Substitutions in a nanobody modelled against the ThaA HTH domain

The target is the luxR-type HTH domain of the transcriptional repressor ThaA from Burkholderia thailandensis.

Target sequence: IPGEIARVSLVERQILLWTAEGKTVSEISSILQMSVRNINFHIQNVVGKLGATNKTHAAVKATLVG

Starting nanobody, numbered sequentially: QVQLQESGGGLVQAGGSLRLSCAASGGTSSIYLMAWFRQAPGKAREFAAGIAWTVGTTDYEDSVKGRFTISRDNAKNTMYLQMNSLKPEDTAVYYCAASTDEDYDEIGEPSTYNYWGKGTQVTVSS

Here is the predicted structure of the unmutated complex.
Amino acid sequence: IPGEIARVSLVERQILLWTAEGKTVSEISSILQMSVRNINFHIQNVVGKLGATNKTHAAVKATLVG
Amino acid sequence: QVQLQESGGGLVQAGGSLRLSCAASGGTSSIYLMAWFRQAPGKAREFAAGIAWTVGTTDYEDSVKGRFTISRDNAKNTMYLQMNSLKPEDTAVYYCAASTDEDYDEIGEPSTYNYWGKGTQVTVSS
Repeated sequence: IPGEIARVSLVERQILLWTAEGKTVSEISSILQMSVRNINFHIQNVVGKLGATNKTHAAVKATLVG
Repeated sequence: QVQLQESGGGLVQAGGSLRLSCAASGGTSSIYLMAWFRQAPGKAREFAAGIAWTVGTTDYEDSVKGRFTISRDNAKNTMYLQMNSLKPEDTAVYYCAASTDEDYDEIGEPSTYNYWGKGTQVTVSS
């Protein structure tokens, strides 16, 4: 759904990209210099925005629609 | 500009409950994140609970988790904080805060929020 991807924030997109690269939340925390707490919060939010069941599913959905 | 107005504060005995409300007005369509912060006398303002405005994702400071529930009513542009099992340590001025930055980073940092209410006093007596 094109409109759904347009609403994904820059931070959310970065998290999804690293998730697609196979990084754990702990690794993403180090990469983005962002607490695990905040990463999990953003994951929950973007999972909801995309209608996904988990972060991996959200990353796949984001990749498939561009 | 976004304006925030808290209500629902007051005096309550330990073990009691209060429900805080925060009504948002003005450019509310640009709100991405809202939160409750609290400040006890002589202490820094600290995060209590936050909610992603469009989806409703919530997060809580450990000291309030299980006792406080944040919620929102997007139709009324109002955020709520249901506070149960209150302790004297919960005594503080409670502030409603909002961020209009869709790329907000640290939900627990006051600097993330660019709009603030005037605060409402919550006092929990033992």

The structures and changes in binding reported here are computational predictions, not measured results.

The first variant, D59->Q/I107->S, is disfavored by the calculation relative to the starting nanobody. It removes a charge from CDR2 and a hydrophobic side chain from CDR3. Neither sequence can be placed reliably on the target, so contacts offer no explanation. The starting design remains the running best.

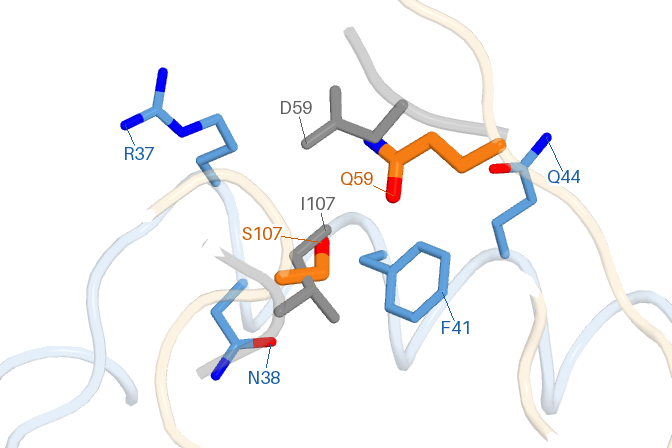
D59->Q/I107->S near target R37, N38, F41 and Q44, with old side chains in gray, new ones in orange and target residues in blue. These views use one predicted model apiece and draw its polar contacts as dashes; only those that persist from model to model count as bonds in the text.

With D103->N/I107->V, both in CDR3, predicted affinity is higher. A defined binding mode emerges in which N103 lies against target L10 and hydrogen-bonds to its backbone, while V107 touches target F41 and makes a backbone hydrogen bond to target N38. A neutral amide can donate a hydrogen bond and is easier to bury than a carboxylate, which may help, although the two substitutions cannot be credited separately. Both are carried forward.

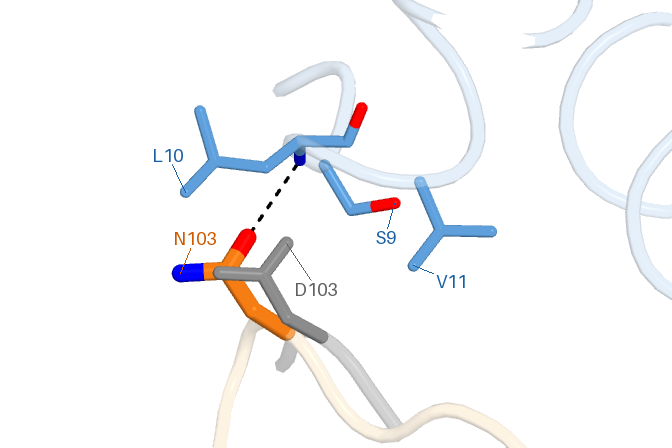
D103->N beside target S9, L10 and V11.

E102->P leaves predicted affinity essentially unchanged. This CDR3 glutamate only grazes target R7 and S9, and proline keeps just a faint contact with S9. The charge seems to contribute little here, and the running best is retained.

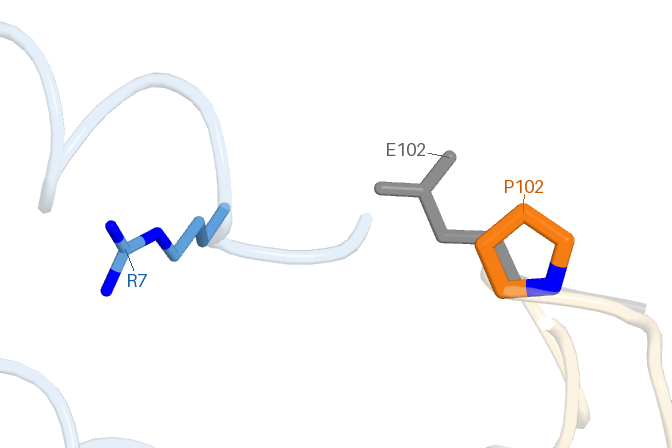
E102->P with target R7.

The calculation favors T54->E/E102->P. In CDR2, T54 has no persistent contact with the target, whereas the longer, acidic E54 forms a salt bridge with target R7. P102 again only brushes target S9. Because the proline alone makes little difference, the new charge pair is the likely source of the gain. Both substitutions enter the running best.

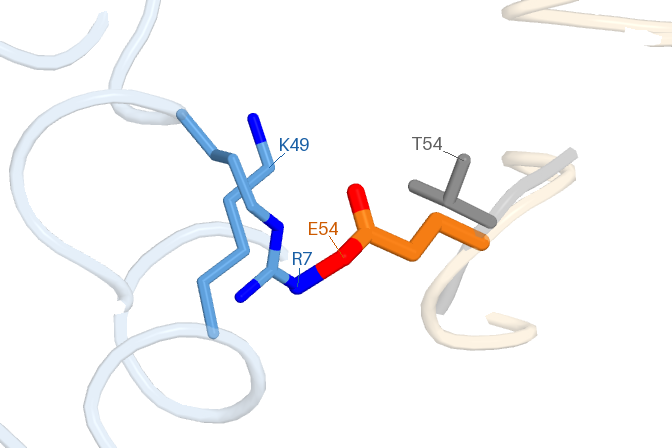
T54->E with target R7 and K49.

Predicted affinity is higher again for D105->R in CDR3. The aspartate binds through its backbone, with hydrogen bonds to target N38 and H42. Arginine keeps the bond to H42, rests against target M34 and hydrogen-bonds to the backbone of target L32, while the neighboring binder residue E106 now bonds to N38. Arginine's long aliphatic stem and terminal donors plausibly reach surface that aspartate cannot. This variant becomes the running best.

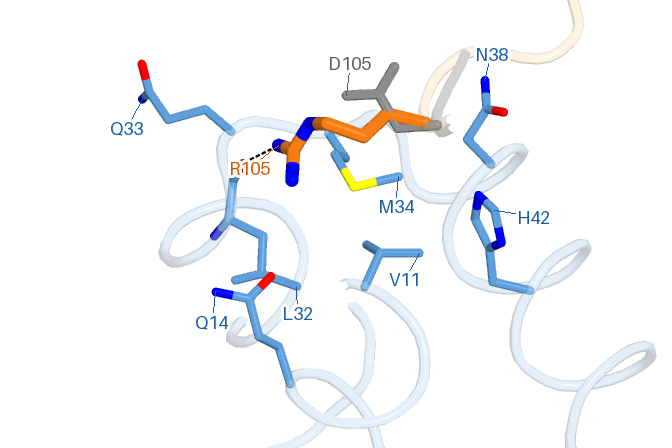
D105->R among target V11, Q14, L32, Q33, M34, N38 and H42.

A52->H/R105->W is strongly disfavored by the calculation. In the running best, the small A52 of CDR2 sits against target F41, and R105 engages target L32, M34 and H42. With rings at both positions, the model no longer settles on a binding mode. Crowding at F41 or loss of the arginine contacts could be responsible, and neither substitution is kept.

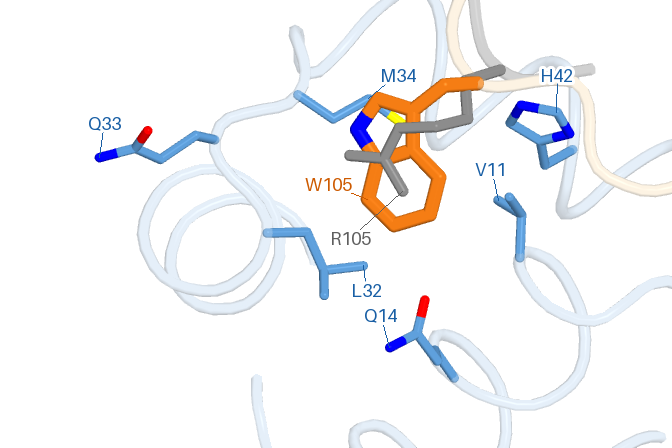
R105->W among target V11, Q14, L32, Q33, M34 and H42.

For N103->Q/V107->A, predicted affinity is lower. Q103 preserves the hydrogen bond to the target L10 backbone and adds contact with target S9, and A107 still meets target N38 and F41. The contacts therefore do not account for the decline. Alanine may cover F41 less fully than valine, or the longer amide may fit less comfortably. N103 and V107 stay.

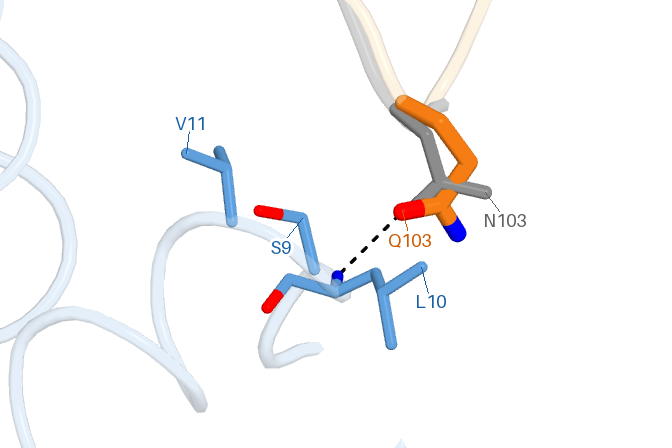
N103->Q beside target S9, L10 and V11.

The calculation shows no clear preference between T57->I/P102->H and the running best. Isoleucine in CDR2 keeps the threonine's contacts with target F41, Q44 and N45 but, lacking a hydroxyl, loses the hydrogen bond to N45. H102 does more than proline, lying against target R7 and S9 and bonding to the R7 backbone. The loss and gain may cancel, or both may be minor. The pair is not adopted.

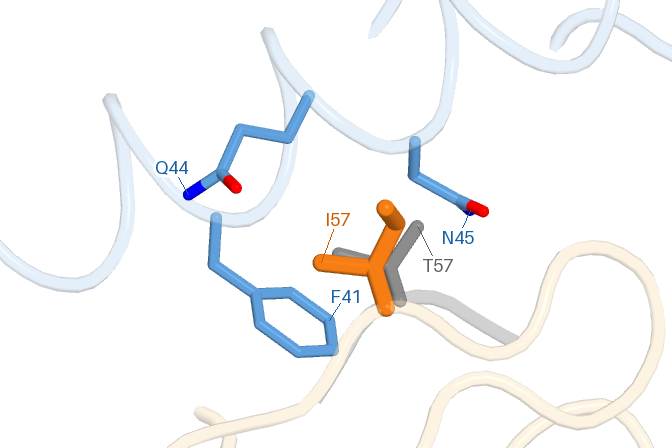
T57->I against target F41, Q44 and N45.

E106->S/V107->S, at adjacent CDR3 positions, lowers predicted affinity. S106 still hydrogen-bonds to target N38, but S107 loses the backbone bond that valine makes to the same residue. It remains next to target F41, where a small polar side chain is probably a poorer partner for the ring. Loss of the glutamate may also matter. The running best is unchanged.

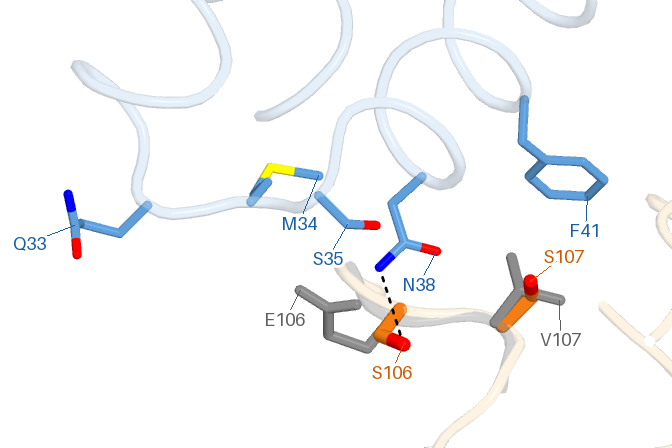
E106->S/V107->S with target Q33, M34, S35, N38 and F41.

Predicted affinity is much lower with A52->I/R105->H. The nanobody has no dependable placement, so the new side chains cannot be assigned contacts. As with A52->H/R105->W, a larger residue replaces the alanine facing target F41 while the arginine reaching target L32 and M34 is removed, leaving the two possible causes entangled. The variant is set aside.

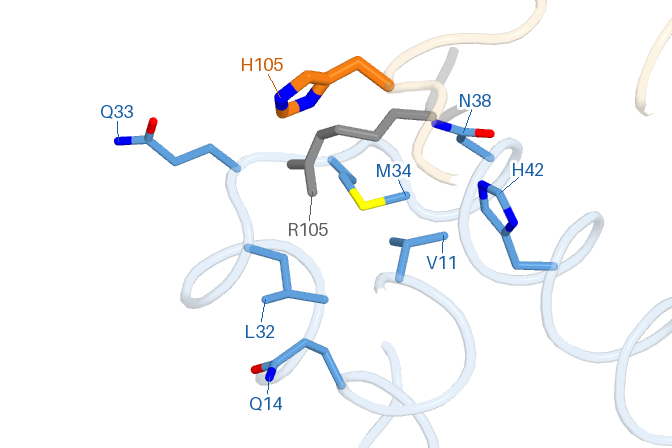
R105->H among target V11, Q14, L32, Q33, M34, N38 and H42.

A52->T/V55->S, both in CDR2, is disfavored by the calculation. T52 keeps contact with target F41, and both new residues hydrogen-bond to target N45. However, S55 packs only against target G48, where valine covers both G48 and K49. Elsewhere in the binder, E54 picks up contact with K49, but T57 loses its bond to N45 and D59 no longer rests against target R37. The added hydroxyls appear to rearrange an existing network at the expense of packing, and A52 and V55 are retained.

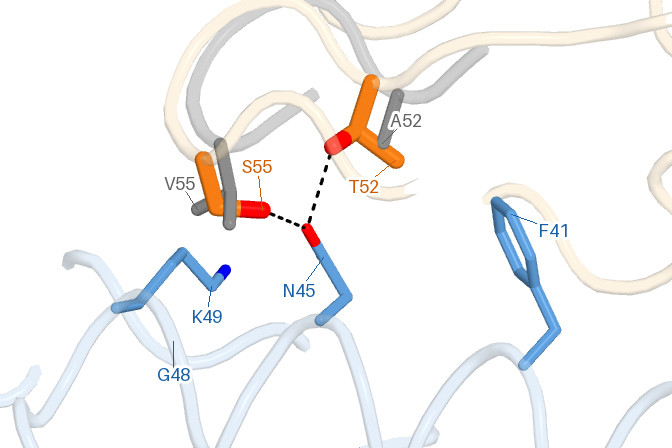
A52->T/V55->S with target F41, N45, G48 and K49.

The single substitution Y104->S gives much lower predicted affinity. The CDR3 tyrosine lies against target F41 and H42, whereas serine makes only glancing contact with target V11 and H42. A new contact between binder R105 and V11 does not compensate. The large ring probably supplies important packing against the two aromatic target residues, and Y104 stays.

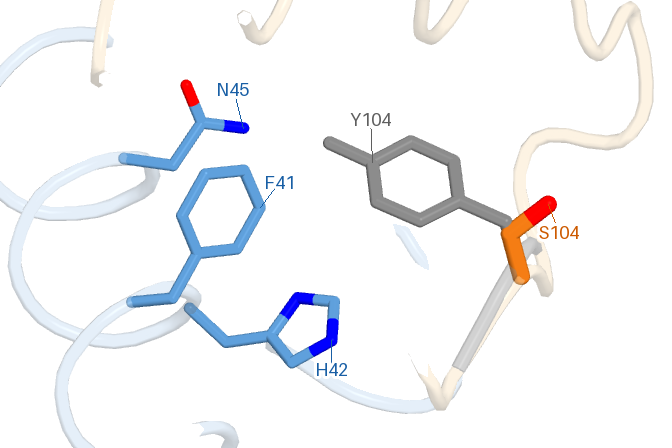
Y104->S with target F41, H42 and N45.

The calculation strongly disfavors T57->S/V107->M. S57 keeps the hydrogen bond to target N45 and contact with F41 and Q44, losing only the packing against N45. M107 has the same partners as valine, target N38 and F41, and binder Y104 gains a hydrogen bond to N45. These modest differences do not explain so large a drop, though both substitutions remove a beta-branched side chain that may help shape the surface around F41. Neither is carried forward.

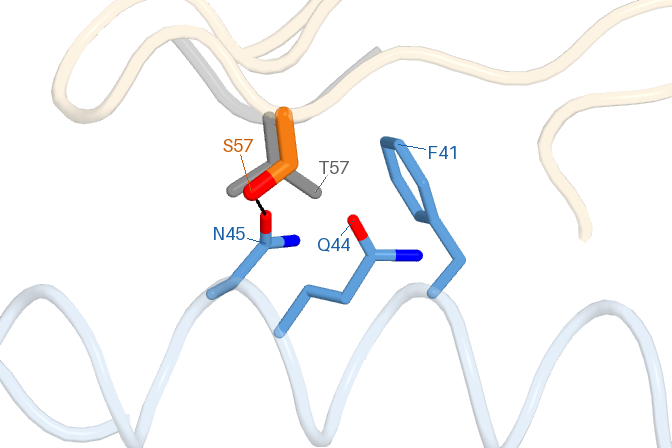
T57->S against target F41, Q44 and N45.

With A52->K/Y104->F, predicted affinity is far lower, and no reliable complex is obtained. Phenylalanine retains the ring that meets target F41 and H42 in the running best, while lysine brings length and charge to the alanine site beside F41. The lysine is the likelier cause, since every replacement tried at 52 is larger and belongs to a disfavored variant, but a role for the tyrosine hydroxyl is not excluded. The running best stands.

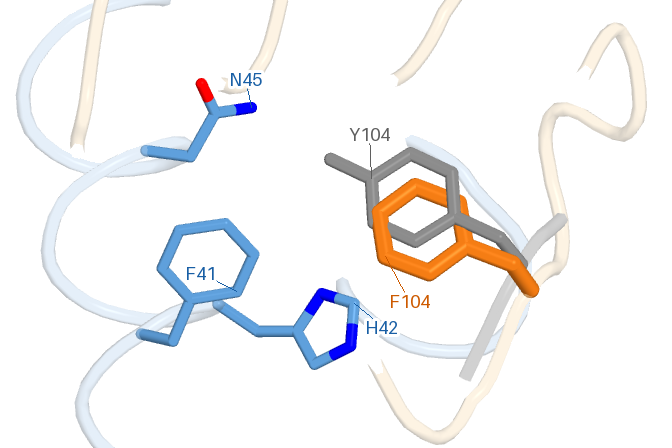
Y104->F with target F41, H42 and N45.

L33->Y/E106->T also produces a large fall in predicted affinity. Y33 in CDR1 contacts target F41 as leucine does, but binder D59 loses its own contact with that ring. T106 touches target N38 without the glutamate's hydrogen bond. The bulkier tyrosine may disturb the cluster around F41, and the missing bond may add to the cost. Both substitutions are discarded.

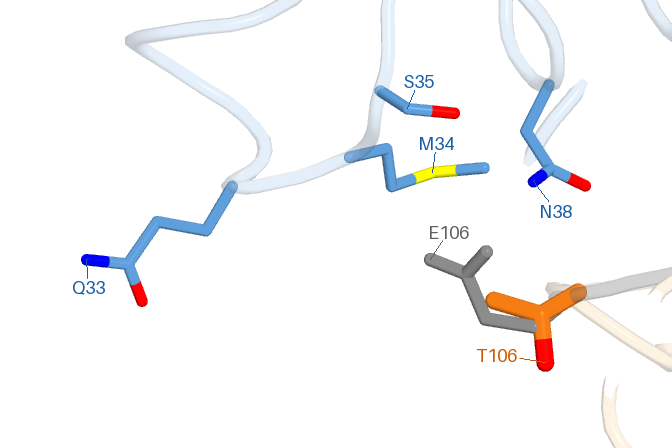
E106->T with target Q33, M34, S35 and N38.

R105->H on its own is disfavored by the calculation. Histidine makes backbone hydrogen bonds to target N38 and H42 and touches target V11, but it does not reach target L32 or M34, and binder E106 loses its bond to N38. The pattern resembles that of the original aspartate, supporting the idea that arginine's reach matters. The decline is milder than with A52->I/R105->H and the complex stays defined, which suggests that I52 contributes to the larger loss. R105 is kept.

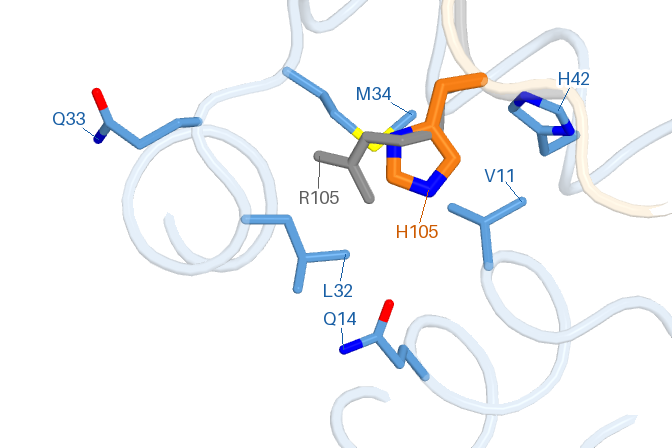
R105->H among target V11, Q14, L32, Q33, M34 and H42.

The best design overall carries T54->E/E102->P/D103->N/D105->R/I107->V. Its predicted affinity is much higher than that of the starting nanobody, and its interface is modelled with moderate confidence.

Final sequence: QVQLQESGGGLVQAGGSLRLSCAASGGTSSIYLMAWFRQAPGKAREFAAGIAWEVGTTDYEDSVKGRFTISRDNAKNTMYLQMNSLKPEDTAVYYCAASTDPNYREVGEPSTYNYWGKGTQVTVSS

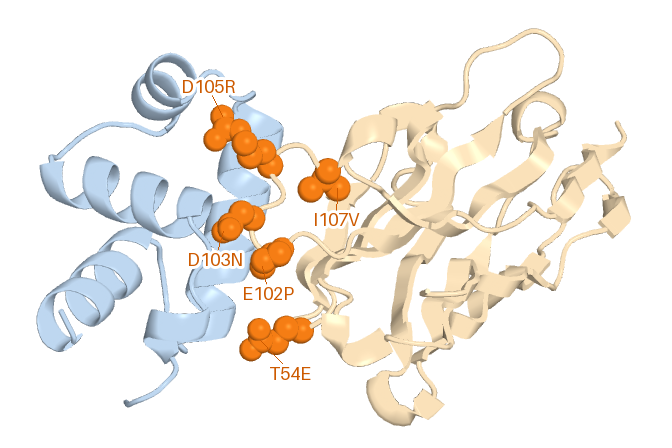
The final complex, with the target in pale blue, the binder in pale orange and side chains that differ from the start as orange spheres.

The predictions favor a binder that closely surrounds target F41, here with L33, A52, T57, D59, Y104 and V107. The clearest requirement is a large aromatic side chain at 104, which also covers target H42. Alanine at 52, leucine at 33 and valine at 107 suit the site, although their alternatives are tested only in pairs. Along the same target helix, T57 supplies packing and a hydrogen bond to N45, and V55 covers G48 and K49.

Around this core, the predictions favor glutamate at 54 for target R7 and arginine at 105 for the target L32 backbone and M34. The best design also pairs D59 with target R37, which the backbone of framework Y60 binds too, and uses N103 for the target L10 backbone and E106 for target N38. Position 102 appears tolerant. The changes to avoid, by these calculations, are added bulk beside F41, small polar replacements for side chains that provide packing, and a shorter residue at 105.